Client: The target is a carrier domain-containing protein from Burkholderiaceae: MSLSMNNKGIESKVIEIVARTFDVDQSEITMDTIAADVDGWDSLAHATLVIRLEKNFNTTLDLKKASAAQSLGDIVSLIEASIK

The starting design is an antibody Fv: VH: DVQLQESGPSLVKPSQTLSLTCSVTGDSITSDELSWIRKFPGNRLEYMGYVFYNGYKGYNPSLKSRISITRDTSKNQYYLDLNSVTTEDTATYYCANENPEYWGQGTLVTVSA VL: DIVLTQSPATLSVTPGNSVSLSCRASQSVDGFLHWYQQKSHESPRLLIKYAKTLQSGIPSRFSGSGSGTDFTLSINSVETEDFGMYFCQQGLLLPYTFGGGTKLEIK

How does it sit?

Consultant: The structures and binding effects here are all computed predictions, not measurements. Numbering is sequential along each chain, and antibody residues carry VH or VL, while unprefixed ones are the target's.

VH surrounds target Arg20: VH Glu33 forms a salt bridge with it, VH Tyr50, Phe52 and Tyr56 lie against it, and VH Asn54 hydrogen-bonds to its backbone. VH Asp32 and VH Glu98 pair with target Arg52 and Lys55. VL Phe32, Gly91 and Tyr96 meet target Lys13, while VL Tyr50 lies along target Lys55 to Asn58.

Client: VL Asp30, in CDR-L1, rests against target Ile10. Would VL Asp30Val be a gain or a loss for binding?

Consultant: A predicted gain, and this variant becomes the running best. The valine leans on target Asn6. A small nonpolar group probably suits this helical surface better than a carboxylate, which is costly to shield from water.

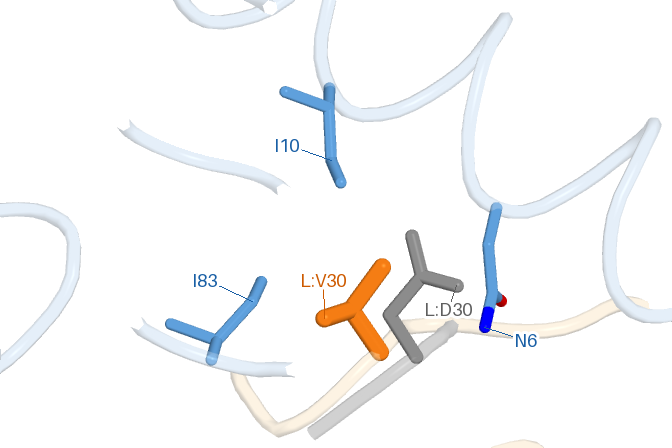
VL Asp30Val is shown with the old side chain gray, the new one orange, and target Asn6, Ile10 and Ile83 blue. Each close-up shows one of several predicted models, with close polar atoms joined by dashes; only those that persist from model to model count as bonds in the text.

Client: VH Tyr50, in CDR-H2, hydrogen-bonds to target Glu16 and lies against Arg20. Tell me whether VH Tyr50Ala affects binding.

Consultant: It seems to: predicted binding weakens sharply, so the tyrosine stays. No reliable bound arrangement emerges. Alanine removes both the hydroxyl and the ring, which likely costs both contacts.

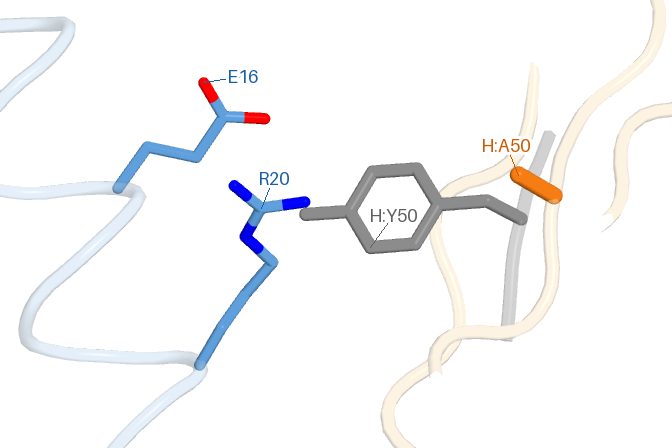
VH Tyr50Ala is shown beside target Glu16 and Arg20.

Client: In the same loop, VH Tyr56 covers target Ala19 and Arg20 and hydrogen-bonds to Gln26. Say what VH Tyr56Asp does to the interaction.

Consultant: It is predicted to loosen it greatly, leaving the antibody's placement uncertain. Aspartate cannot cover the same surface, and nearby target Asp23 may repel it.

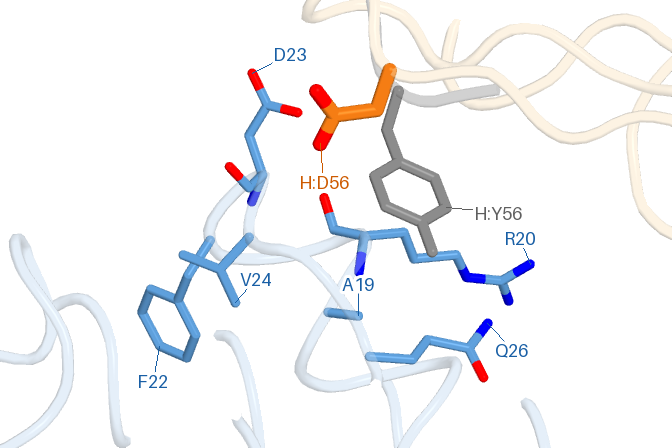
VH Tyr56Asp is overlaid on the earlier pose, near target Ala19, Arg20, Asp23 and Gln26.

Client: Now pair that change with one at VL Leu92, which touches target Gly9 and Lys13 from CDR-L3. Rate VH Tyr56Asp + VL Leu92Arg: helps, hurts, or neutral?

Consultant: Hurts, by prediction, so neither is kept. The antibody docks differently, with VH Asp56 pairing with target Lys13, and VL Arg92 pairing with Glu54 and touching Leu63. The new charges find partners, but apparently not enough to replace the original interface.

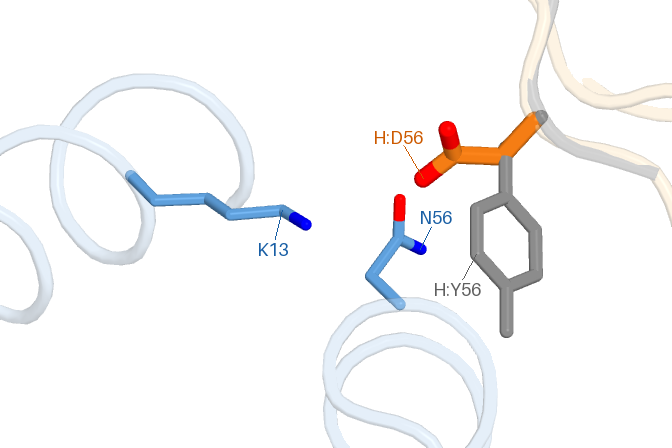
VH Tyr56Asp appears near target Lys13 and Asn56, with the earlier binder overlaid on this variant's pose.

Client: Would VL Leu92Ser alone, replacing that leucine over Gly9 and Lys13, be a gain or a loss?

Consultant: A large predicted loss, with no dependable pose. Glycine leaves the target's helix backbone exposed, and leucine probably covers it and the lysine's carbon stem as little serine cannot.

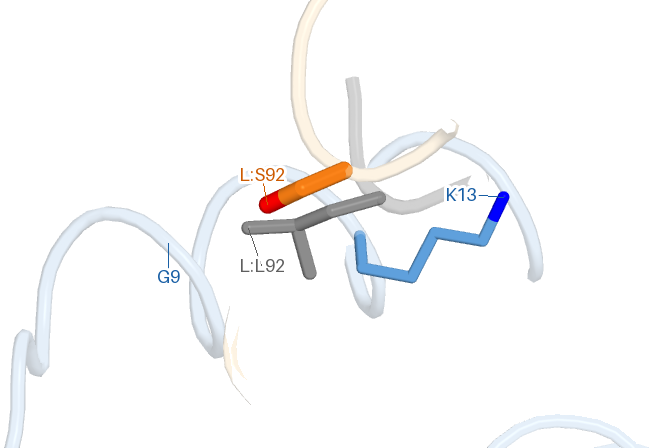
VL Leu92Ser is shown beside target Gly9 and Lys13.

Client: VH Phe52, in CDR-H2, contacts target Arg20 and Arg52. Tell me whether VH Phe52Gln affects binding.

Consultant: It seems to: modelled binding is much weaker, and the docking is unresolved. An aromatic face suits arginine's flat, charged end, and flexible glutamine is likely a poor substitute.

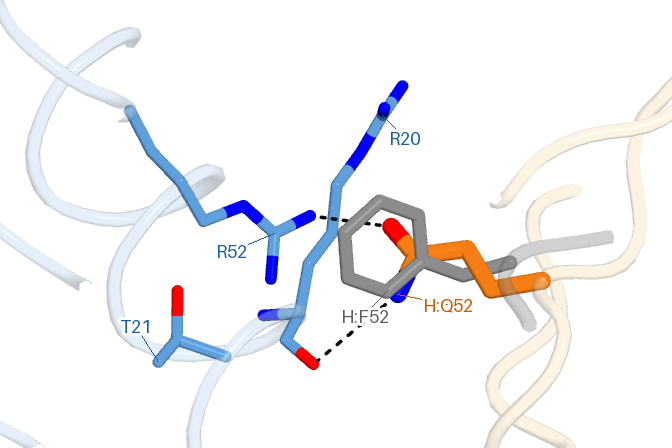
VH Phe52Gln appears with target Arg20, Thr21 and Arg52.

Client: Back to VH Tyr50, against Glu16 and Arg20. Say what VH Tyr50Glu does.

Consultant: It loosens the predicted interaction severely, and no trustworthy pose remains. Glutamate could in principle pair with Arg20, but it lacks the ring and may be repelled by Glu16.

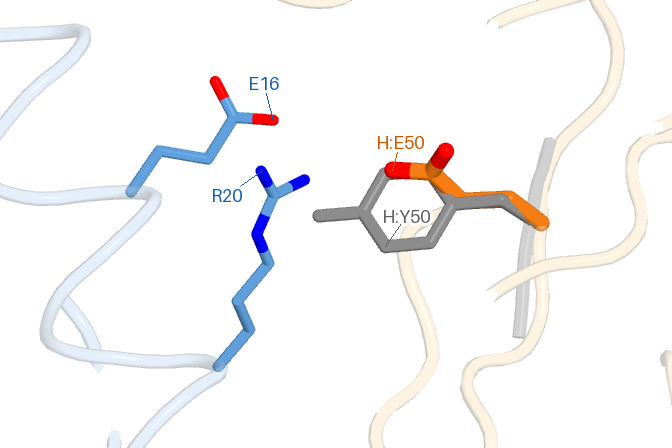
VH Tyr50Glu appears with target Glu16 and Arg20.

Client: VL Ser28, in CDR-L1, hydrogen-bonds to target Asn6. How would you rate VL Ser28Arg?

Consultant: It hurts predicted binding badly, with no clear docking. Serine makes a short-range bond, and arginine may simply be too long for that space.

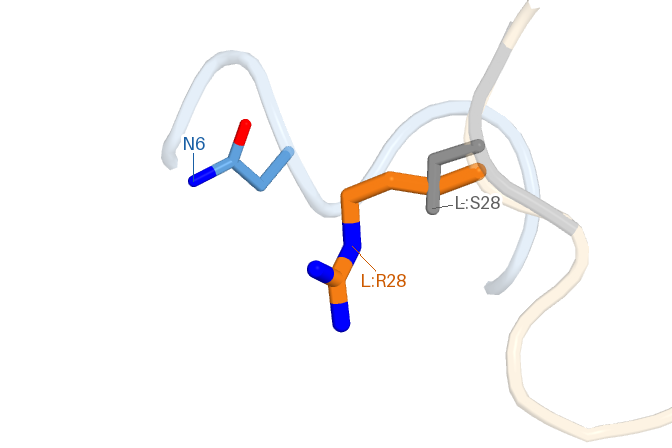
VL Ser28Arg is shown beside target Asn6.

Client: Would VH Tyr56Gly, at the contact with Ala19, Arg20 and Gln26, be a gain or a loss?

Consultant: A heavy predicted loss, and the complex is poorly defined. Glycine adds no charge, which suggests that losing the tyrosine is damaging in itself.

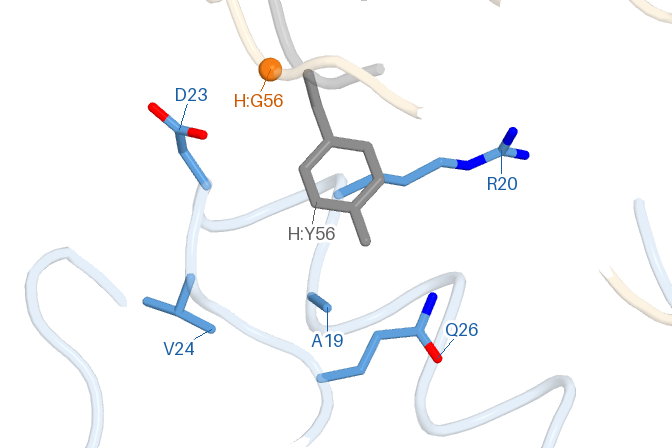
VH Tyr56Gly appears with target Ala19, Arg20, Asp23 and Gln26.

Client: Tell me whether VH Tyr56Asn, at that same contact, affects binding.

Consultant: It seems to: expected binding drops steeply, without a settled pose. Asparagine can hydrogen-bond, but probably cannot both reach Gln26 and cover Ala19 and Arg20.

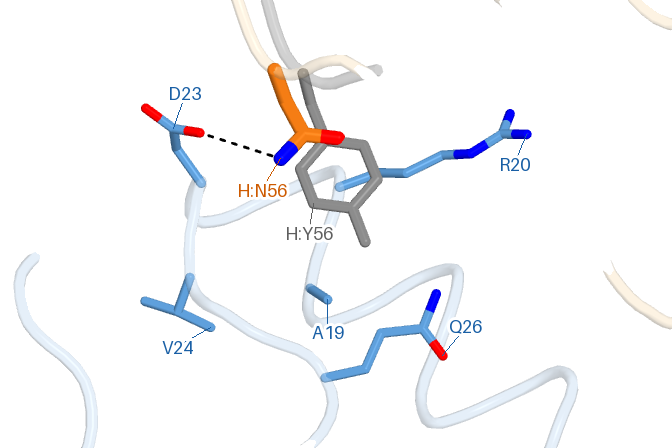
VH Tyr56Asn is drawn near target Ala19, Arg20 and Gln26.

Client: VH Glu33, in CDR-H1, pairs with Arg20, while VH Phe52 touches Arg20 and Arg52. Say what VH Glu33Gln + VH Phe52Thr does.

Consultant: It greatly loosens the modelled interaction, and no contacts can be assigned reliably. Arg20 presumably loses both a countercharge and an aromatic neighbour, though their shares cannot be separated.

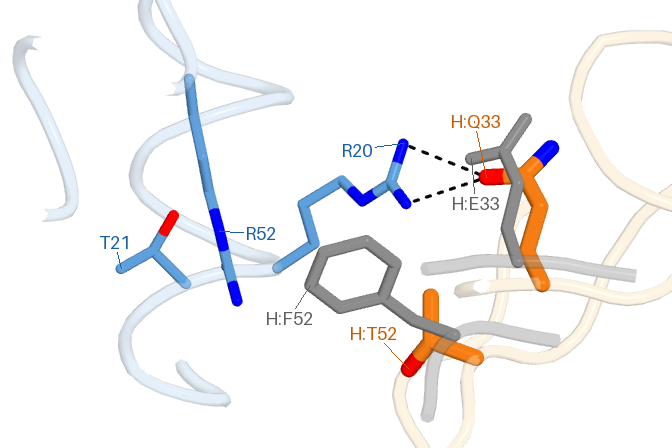
VH Glu33Gln + VH Phe52Thr appears with target Arg20, Thr21 and Arg52.

Client: VL Gly91, in CDR-L3, hydrogen-bonds through its backbone to target Lys13. Rate VH Tyr56Asn + VL Gly91Asp, which also replaces the ring over Ala19 and Arg20.

Consultant: It hurts greatly in the prediction, with no convincing placement. VH Tyr56Asn does that alone, so all we learn about the aspartate is that it offers no rescue. The running best still carries only VL Asp30Val.

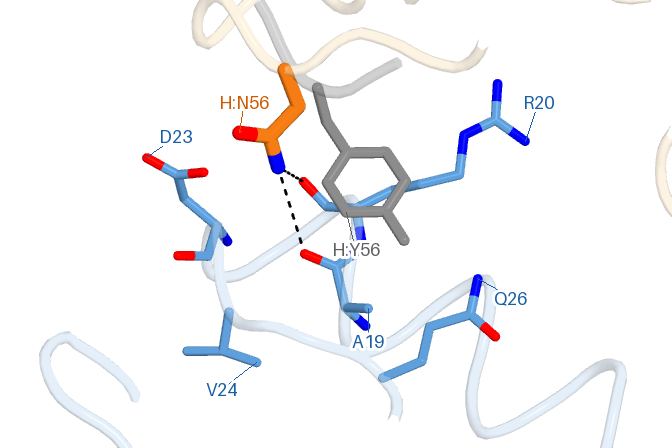
The VH Tyr56Asn change is shown near target Ala19, Arg20 and Gln26.

Client: VL Gln27, in CDR-L1, grazes target Met5. VL Tyr50, in CDR-L2, hydrogen-bonds to the backbone of Lys55 and Asn56 and lies against Asn56 and Asn58. Would VL Gln27Met + VL Tyr50His be a gain or a loss?

Consultant: A large predicted gain, and both changes join the running best. VL Met27 rests on Met5, while VL His50 keeps the Asn56 backbone bond and the Asn58 contact. Elsewhere, VL Val30 reaches Ile10, and VL Thr53 loses its hydrogen bond to Asn58. Added nonpolar contact and a smaller ring may seat VL better, but this variant alone cannot divide the credit.

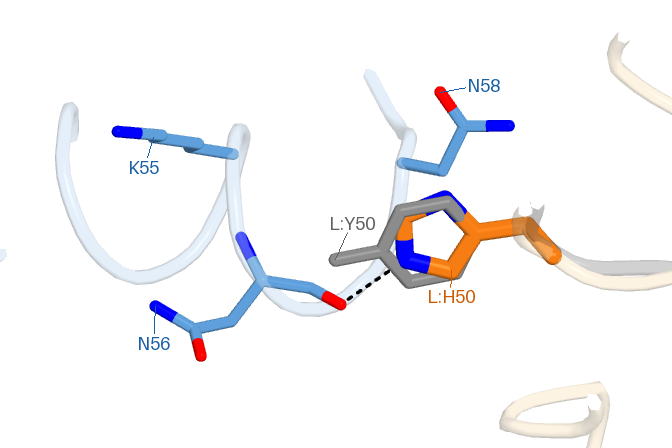
VL Tyr50His is shown beside target Lys55, Asn56 and Asn58.

Client: VH Phe52 still meets both arginines, and VH Tyr56 now touches target Asp23 as well as Ala19, Arg20 and Gln26. Tell me whether VH Phe52Asp + VH Tyr56Ile affects binding.

Consultant: It seems to: computed binding is far weaker, and the pose is uncertain. A negative charge and a branched hydrophobic group together apparently cannot replace two rings around Arg20.

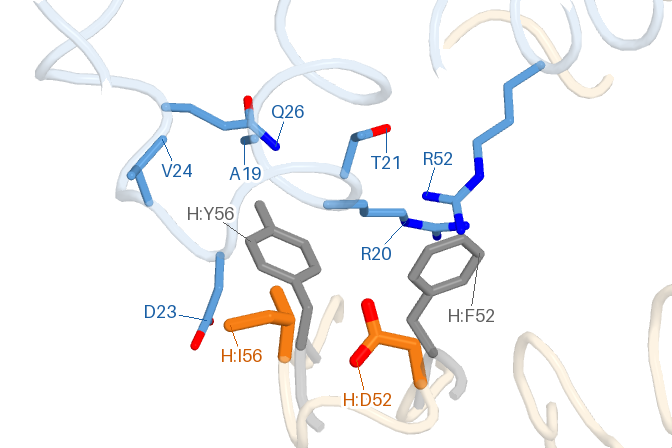
VH Phe52Asp + VH Tyr56Ile appears with target Ala19, Arg20, Asp23, Gln26 and Arg52.

Client: Say what VH Phe52Leu does at the contact with Arg20 and Arg52.

Consultant: It is expected to loosen the interaction sharply, with no reliable docking. Leucine stays hydrophobic yet fares like glutamine, so the flat aromatic ring is probably what matters.

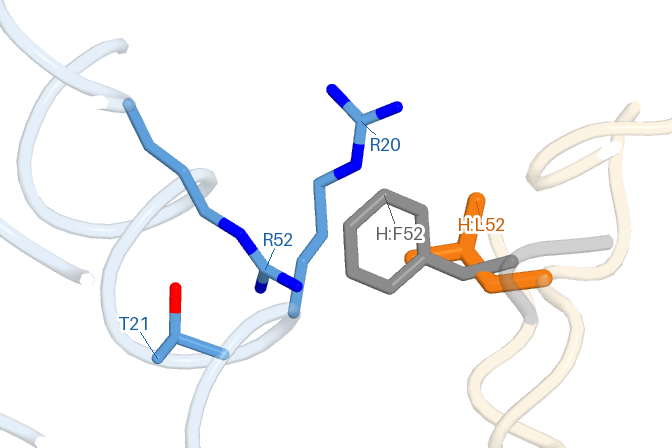
VH Phe52Leu is drawn near target Arg20, Thr21 and Arg52.

Client: VL His50 bonds to the Asn56 backbone and touches Asn58. Rate VL His50Tyr, which restores the original residue while keeping VL Met27.

Consultant: It hurts predicted binding greatly, so histidine stays. This isolates the histidine as important to the earlier gain. Tyrosine regains its Lys55 backbone bond and lies against Asn56 and Asn58, so the contacts don't explain the loss.

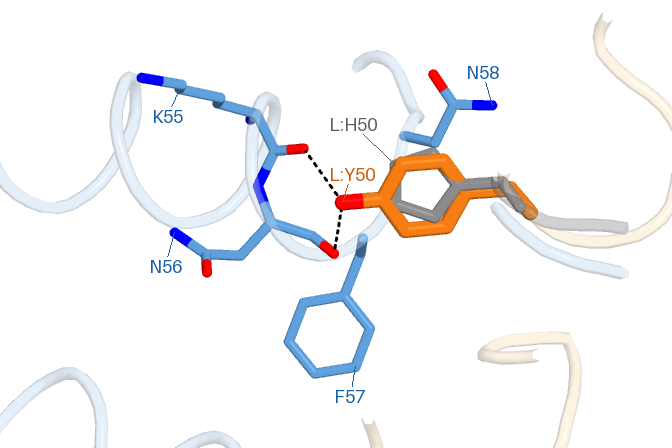
VL His50Tyr appears with target Lys55, Asn56, Phe57 and Asn58.

Client: VL Tyr96, in CDR-L3, hydrogen-bonds to target Lys13 and Glu16. Would VL Tyr96Lys be a gain or a loss?

Consultant: Neither one: predicted binding is about the same, and the running best keeps tyrosine. The lysine makes no lasting target contact, suggesting that those hydrogen bonds contribute little overall.

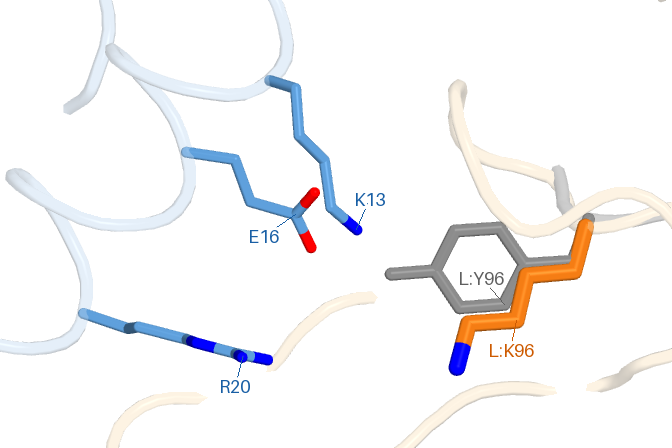
VL Tyr96Lys is shown near target Lys13, Glu16 and Arg20.

Client: VH Asn99, in CDR-H3, only brushes target Asn56, and VL His50 meets Asn56 and Asn58. Tell me whether VH Asn99Tyr + VL His50Tyr affects binding.

Consultant: It seems to: predicted binding weakens, so neither is kept. VH Tyr99 finds no stable partner, and VL Tyr50 touches Asn56 and Asn58 without backbone bonds. VL Thr53 regains its Asn58 bond, while VH Tyr56 leaves Asp23. Losing the histidine is the likelier cause, given its effect alone.

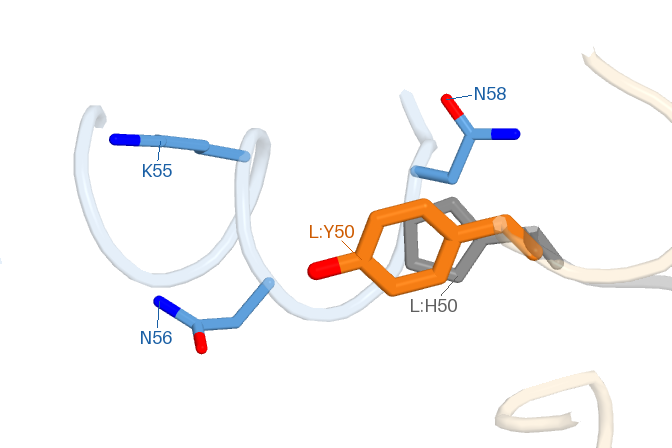
The VL His50Tyr change is drawn beside target Lys55, Asn56 and Asn58.

Client: Which design is best overall?

Consultant: The one carrying VL Gln27Met + VL Asp30Val + VL Tyr50His: VH: DVQLQESGPSLVKPSQTLSLTCSVTGDSITSDELSWIRKFPGNRLEYMGYVFYNGYKGYNPSLKSRISITRDTSKNQYYLDLNSVTTEDTATYYCANENPEYWGQGTLVTVSA VL: DIVLTQSPATLSVTPGNSVSLSCRASMSVVGFLHWYQQKSHESPRLLIKHAKTLQSGIPSRFSGSGSGTDFTLSINSVETEDFGMYFCQQGLLLPYTFGGGTKLEIK

It is predicted to bind far better than the start, with moderate confidence in its modelled interface.

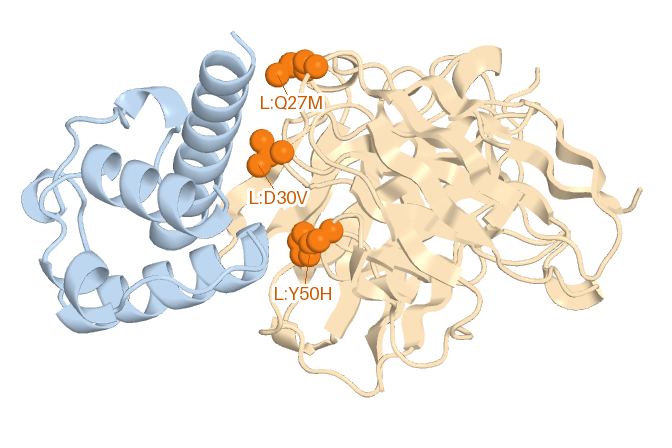
The whole final complex shows the target pale blue, the binder pale orange, and side chains differing from the start as orange spheres.

Client: What does this target want from a binder?

Consultant: The predictions favor aromatic rings around target Arg20, supplied by VH Tyr50, Phe52 and Tyr56, with the tyrosines also bonding to target Glu16 and Gln26. VH Glu33 provides the countercharge, and VH Asp32 and Glu98 pair with target Lys55, though no variant isolates those acids.

On VL, they favor valine over aspartate at position 30, histidine over tyrosine at 50, a small hydrogen-bonding serine at 28, and leucine at 92 against target Gly9 and Lys13. VL Met27 fits against target Met5, but its own contribution is uncertain. VL position 96 tolerates lysine.

They argue against trading the CDR-H2 rings for small, polar, acidic or aliphatic side chains, putting arginine at VL 28, or shrinking VL Leu92 to serine. They also caution against judging by contacts alone, since new salt bridges or an extra hydrogen bond can accompany weaker predicted binding.